Client: How does a binder cover an oily patch of leucines, isoleucines and phenylalanines while also suiting the charged residues around it? That is the problem at this site on alkylmercury lyase from Pseudomonadota.

The target is: MDKTIYSKKIAESLSSGNHPEEFATLFVTLLRQLVMGRPVSREALGTALGWSGQRVATVLEPAPGTEYDEQGNIIGLGLTLRETPHVFEVDGRRLYTWCALDTLMFPALIGKTARVTSRCVATGRPITLTVAPEAVLQVEPAETMVSLLTPDASPDIRCSFCCHVHFFASPSVANAWASTHPGIELVPVENAFGLGHLIAHKLLEDSERNTA

The starting minibinder is: NDDDDEEEIEKEIERLIDQAIDAAEKLIKYYKEKKLPIKGSPFFFALFAFVHGAGGEYVDKISKNELSKEDKKELLSNLSTLAKLLIRGVKKIN

Computed backbone of the complex, before any changes:
Amino acid sequence: MDKTIYSKKIAESLSSGNHPEEFATLFVTLLRQLVMGRPVSREALGTALGWSGQRVATVLEPAPGTEYDEQGNIIGLGLTLRETPHVFEVDGRRLYTWCALDTLMFPALIGKTARVTSRCVATGRPITLTVAPEAVLQVEPAETMVSLLTPDASPDIRCSFCCHVHFFASPSVANAWASTHPGIELVPVENAFGLGHLIAHKLLEDSERNTA
Amino acid sequence: NDDDDEEEIEKEIERLIDQAIDAAEKLIKYYKEKKLPIKGSPFFFALFAFVHGAGGEYVDKISKNELSKEDKKELLSNLSTLAKLLIRGVKKIN
Repeated sequence: MDKTIYSKKIAESLSSGNHPEEFATLFVTLLRQLVMGRPVSREALGTALGWSGQRVATVLEPAPGTEYDEQGNIIGLGLTLRETPHVFEVDGRRLYTWCALDTLMFPALIGKTARVTSRCVATGRPITLTVAPEAVLQVEPAETMVSLLTPDASPDIRCSFCCHVHFFASPSVANAWASTHPGIELVPVENAFGLGHLIAHKLLEDSERNTA
Repeated sequence: NDDDDEEEIEKEIERLIDQAIDAAEKLIKYYKEKKLPIKGSPFFFALFAFVHGAGGEYVDKISKNELSKEDKKELLSNLSTLAKLLIRGVKKIN
């Protein structure tokens, strides 16, 4: 079977009613603005994108998990100003992510190195690592694991995905935890980084195609 | 030797892409039936967009000898993680 034709058939299924390149462009731009440590107005996002306010609203609407402050400014979409267990420090600014995988994926998207501080969800042991656009470094504990899954059909991604994507201090702790959490895939943090890196580069490629 | 090892890497990449596409198609069908919007994390959106476009592109690049052996090894490792994740997701919705 020609895999190119098969991939295109899947693409048509995903693209129906969605605009993946527009979302990739918006998301990358939004992350790069959020990393400055301040809320992002929809107007500022539109100006940076060269888009009308209506276009911004249309592209952002399918992402109902987007966090807003009382003034209606964006404060979070994966990367957030709102405190979570996952500290994502960039350029001396303390930000947060929704889940463990975000910390591994976002440095490539923003082109900056982050110092990550989190905790093993099972034991509370501190976990620290440095995540650069092309590498994960200084992982403590060295055998840190990450839990992954595909989201359920829940309307809230945080309840169906982010609540299950964690760091673990060791394989033994992770396996014990996973024995009571069906559907979880456990990987070494370097493998989670590899997957996140693959996804980040696709997002960057889609973003660049839309702006060319 | 390098040629034989590289050919085996290429065959495994193609096998993993086939598995990932099959699993992704099942998950996409499930999410469409549930009218599941892409929510919150771009990880989920990008994961399905990758399966959507990248699998065929990598097979094409391999056939055109456009990837180094090191690129193929890295791709193999990342595809193994992706395929395991998607296959486990399919088991979860069954």

Consultant: Every structure and outcome here is computed, and none is measured. Each mutant is built from and compared with the incumbent, the best design so far.

Client: What happens with K39N, A46G, G53D and G55P in the binder?

Consultant: Computed binding goes up sharply, and all four carry forward. In a loop, D53 forms a salt bridge with target K202, which glycine only grazed, despite the like charge of target D206 nearby. P55 gives helix 3 a contact with target Y6, while N39 and G46 touch the target lightly. The new contacts plausibly help, but no substitution is isolated.

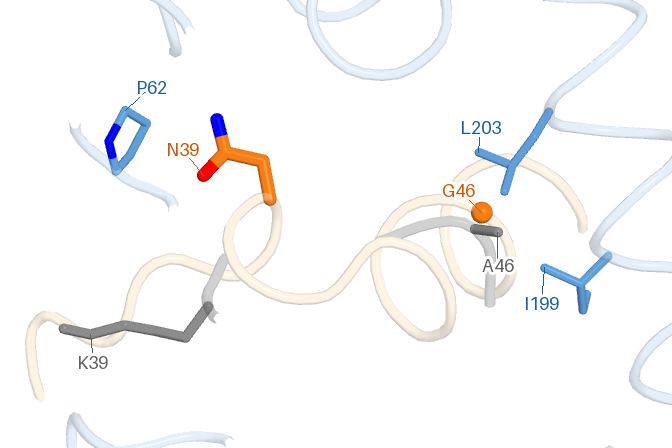
K39N and A46G near target P62, I199 and L203, with the old binder overlaid on the new pose, old side chains gray, new ones orange and target residues blue. Throughout, dashed lines are the polar contacts of just the one model drawn; the text follows the consensus of the predictions, so the two can differ.

Client: And D18E, H52N and D60E?

Consultant: Computed binding is essentially unchanged, so the incumbent stays. In helix 2, N52 trades histidine's contact with target L14 for a hydrogen bond to the backbone of target A11, perhaps an even exchange. The acidic substitutions keep their charge and hardly engage the target.

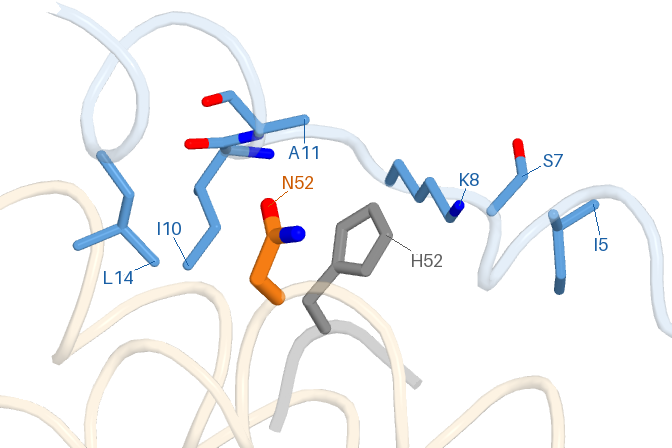
H52N beside target I10, A11 and L14.

Client: What about I21K with F44I?

Consultant: The pair is predicted to impair binding and is dropped. K21 in helix 1 still meets target Y6 and adds I10, putting a charge beside hydrophobic groups. I44 in helix 2 keeps target P151 and F161 but loses T150. Either substitution could be responsible.

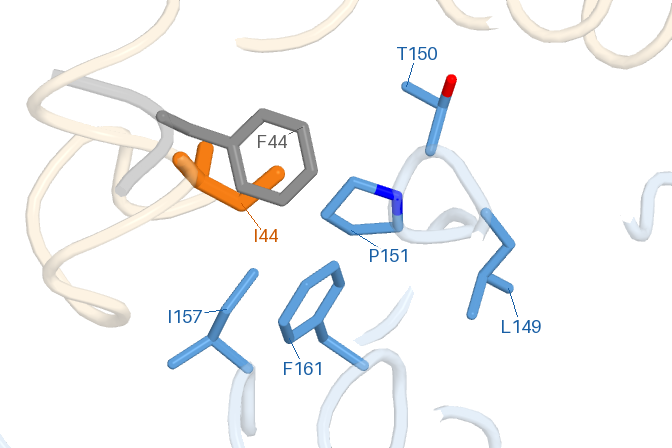
F44I among target T150, P151, I157 and F161.

Client: N39I and P55F?

Consultant: Computed binding goes down steeply. I39 lies against target N18, F23 and P62, more contact than asparagine makes, while F55 leaves target Y6 for K3. Losing a polar loop residue or proline's rigidity may outweigh the added packing.

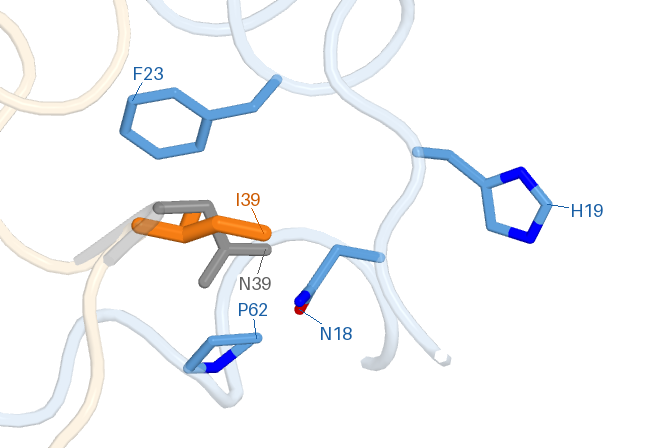
N39I near target N18, F23 and P62.

Client: How do G46I and D53G fare?

Consultant: They are predicted to impair binding greatly. G53 gives up the salt bridge to target K202, and I46 finds no stable partner where glycine skimmed target I199 and L203. The binder shifts, and its Y31 loses a hydrogen bond. Both the missing charge and the added bulk may contribute.

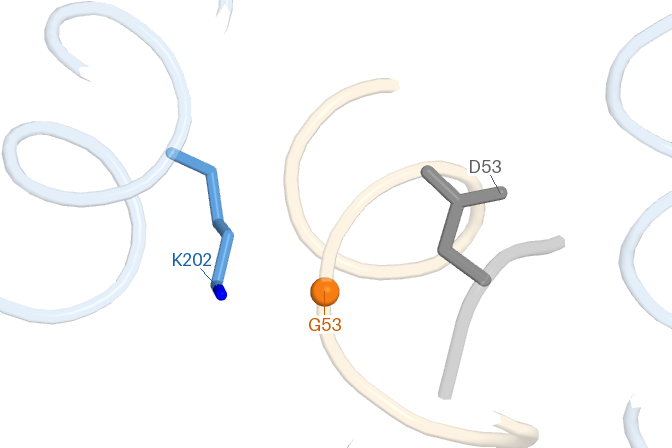
D53G beside target K202, with the old binder overlaid on the new pose.

Client: Take Y31F, F44D, F48D and G56H.

Consultant: Computed binding goes down. F31 in helix 1 lacks the hydroxyl that bonds to the backbone of target P151. D44 retains only target F161, D48 brushes target L14, and H56 scarcely reaches the target. The pose moves, possibly because carboxylates are costly to strip of water beside oily residues.

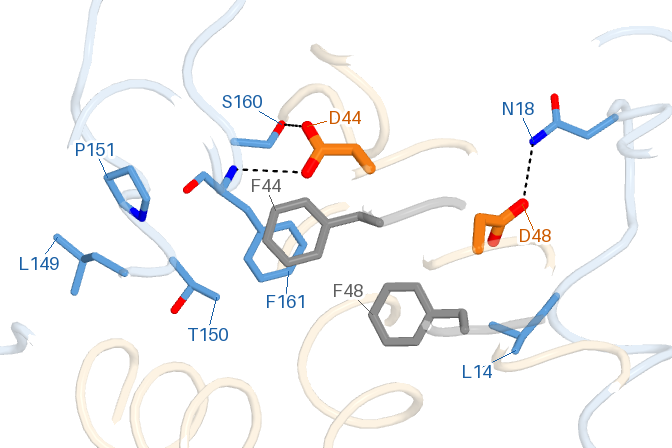
F44D and F48D near target L14, P151 and F161.

Client: What of E25D, L47V, V59I and L82E?

Consultant: Computed binding goes far down, and the complex cannot be reliably modelled. In the incumbent, E25 hydrogen-bonds to target S7, L47 covers target I199, and L82 in helix 4 covers target L195. Shortening the first two or charging the third could disrupt that fit.

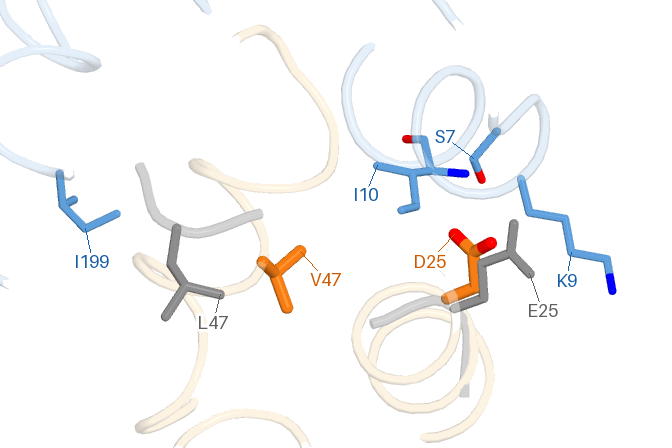
E25D and L47V near target S7, I10 and I199, with the mutant overlaid on the incumbent's pose.

Client: Y31M, L47D, V59I and R88H?

Consultant: This mutant is predicted to impair binding severely, and its placement is uncertain. It removes the Y31 hydroxyl and puts an acid where leucine met target I199. Histidine probably cannot match the reach and charge of R88, which pairs with target E185 and bonds to the backbone of target I184.

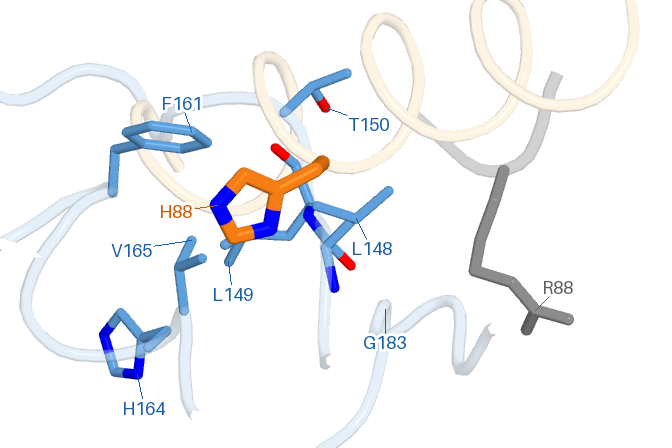
R88H near target L148, T150 and G183, with the mutant overlaid on the incumbent's pose.

Client: And K34R, N39R, F50D and K92I?

Consultant: Computed binding drops heavily, with no trustworthy pose to inspect. The incumbent's F50 spans target L198, I199 and K202, and its K92 bonds to the backbone of target T150. Aspartate offers little oily surface and isoleucine has no side-chain donor, so both are suspects.

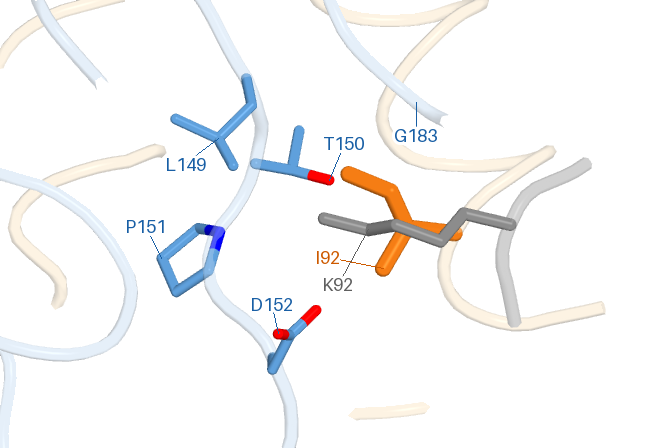
K92I near target T150 and D152, with the mutant overlaid on the incumbent's pose.

Client: What follows from Y31W, F48M and Y58K?

Consultant: A large fall in computed binding. W31 still rests on target P151 but loses the backbone hydrogen bond. M48 sits more firmly against target L14, while K58, like the tyrosine before it, only grazes target L198. The lost bond is one possible cause.

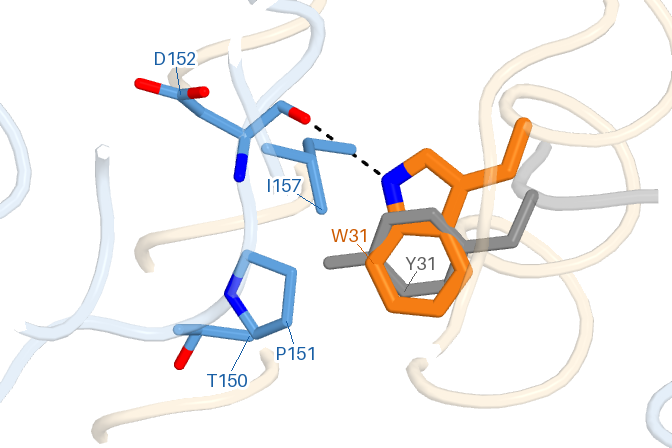
Y31W beside target T150, P151 and D152.

Client: Consider P42W, F43W and G46S.

Consultant: Together they are predicted to impair binding strongly. At the start of helix 2, W42 reaches beyond target F23 and F27 to W98 and F106. W43 leaves target L195 and I199 and meets the acidic D102, while S46 stays in light contact. The larger rings may distort the fit, and the helix may miss its proline.

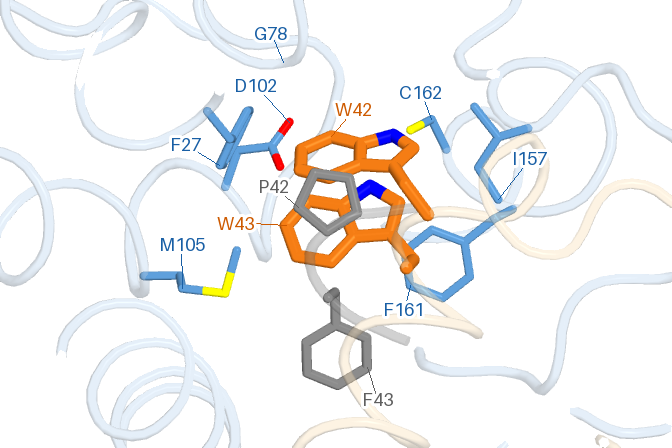
F43W and P42W among target F27, D102, M105 and F161.

Client: D18E, I28K and L36I?

Consultant: Computed binding goes up, making this the incumbent. Loop residue I36 keeps leucine's partners, target A153 and S154. K28 gives up isoleucine's contacts with target I10 and S13, and E18 has no lasting partner. Binder I38 now meets target P151, but the contacts do not clearly explain the gain.

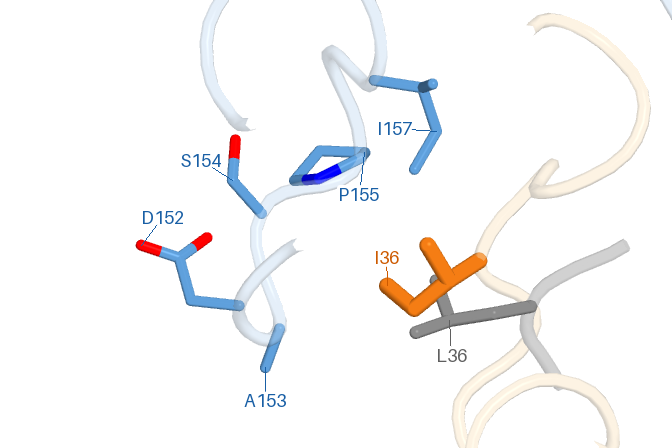
L36I beside target A153, S154 and P155.

Client: How about P42F, F43Y and N78L?

Consultant: Computed binding goes down sharply. F42 touches more of the target than proline does, and Y43 hydrogen-bonds to target D102 but abandons L195 and I199. L78 loses asparagine's bond to the backbone of target G194. Added contacts apparently fail to replace the original ones.

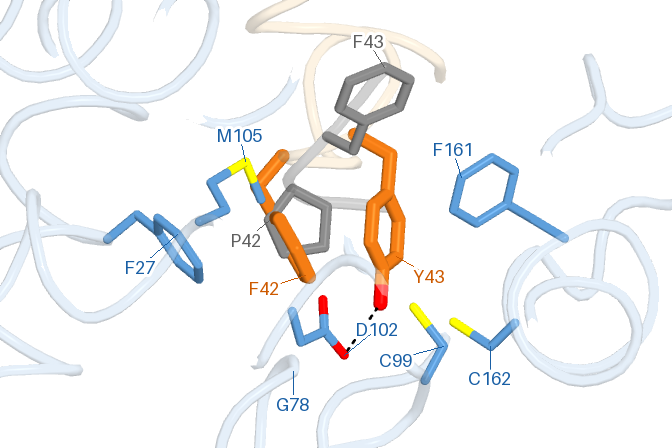
F43Y and P42F among target F27, D102, M105 and F161.

Client: E18M, Y31F, I36E and F43V?

Consultant: These are predicted to impair binding greatly. M18 gains target K3, but F31 loses the bond to target P151, E36 loses target S154, and V43 falls short of target L195 and I199. Smaller and larger residues alike seem to fit position 43 less well than phenylalanine.

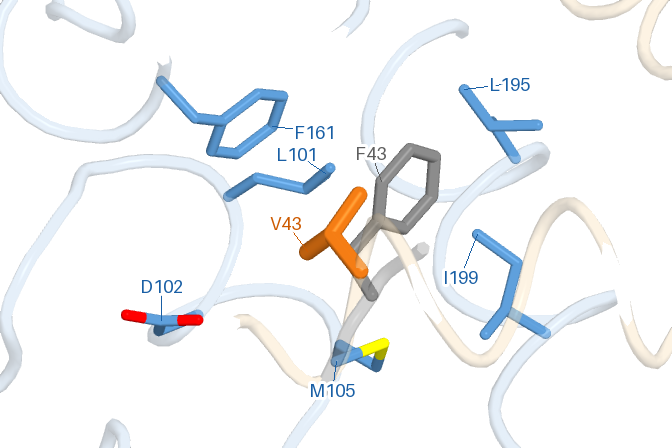
F43V among target L101, M105, F161, L195 and I199.

Client: What do Y31K and A49I do?

Consultant: They send computed binding far down. K31 bonds to the backbone of target D152 instead of P151, and the ring's packing is gone. I49 in helix 2 extends beyond target K202 to P20 and D206, perhaps bringing too much oily bulk to a charged edge.

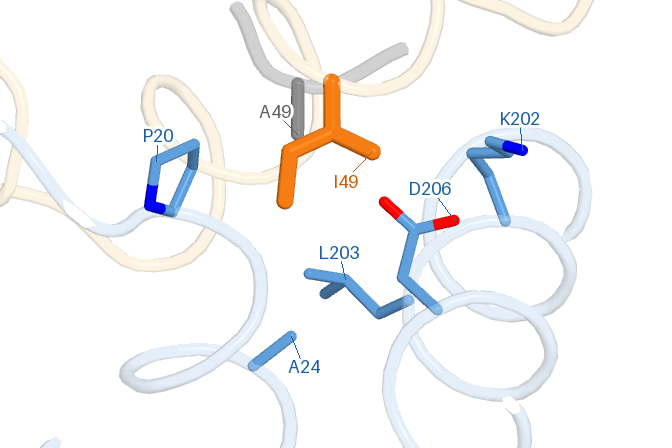
A49I near target P20, K202 and D206.

Client: And F44I with A54G?

Consultant: This pair is predicted to improve binding, and both are kept. I44 trades target T150 for I157 while holding P151 and F161. G54 lightly touches target K202, which alanine did not, and binder S41 gains target I157 and F161. Since F44I also appears in the losing mutant with I21K, its value may depend on the accompanying substitutions.

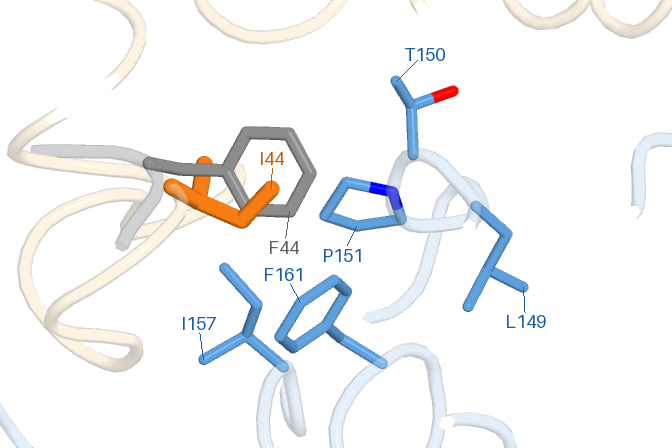
F44I among target T150, P151, I157 and F161.

Client: Which design is best overall?

Consultant: That last mutant, with computed binding far above the start. It carries D18E, I28K, L36I, K39N, F44I, A46G, G53D, A54G and G55P.

Its sequence is: NDDDDEEEIEKEIERLIEQAIDAAEKLKKYYKEKKIPINGSPFIFGLFAFVHDGPGEYVDKISKNELSKEDKKELLSNLSTLAKLLIRGVKKIN

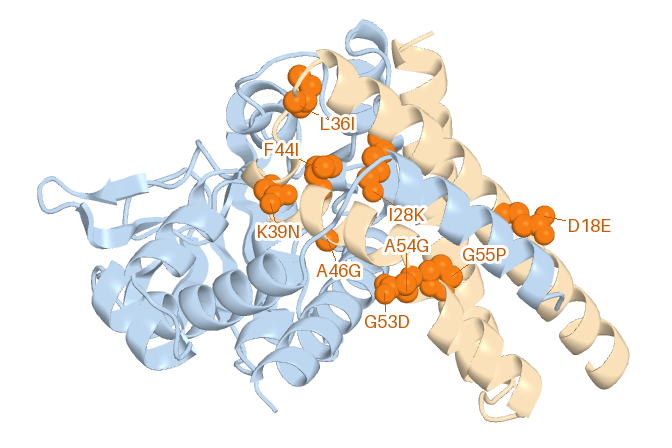
The final complex, with the target pale blue, the binder pale orange and side chains that differ from the start as orange spheres.

Client: So what does this target want from a binder?

Consultant: The predictions favor a closely sized hydrophobic centre on helix 2: P42 against target F27, F43 spanning target M105, F161, L195 and I199, and oily side chains at 44 and 50. On helix 4, L82 covers target L195.

Around that centre, they favor polar side chains with specific partners. Y31, N78 and K92 bond to the target's backbone, D53 pairs with target K202, and R88 with target E185.

They disfavor acids on the hydrophobic face, large rings at 42, resizing F43, bulk at 46 or 49, and replacing Y31. Because the substitutions come in groups, each of these preferences remains an inference.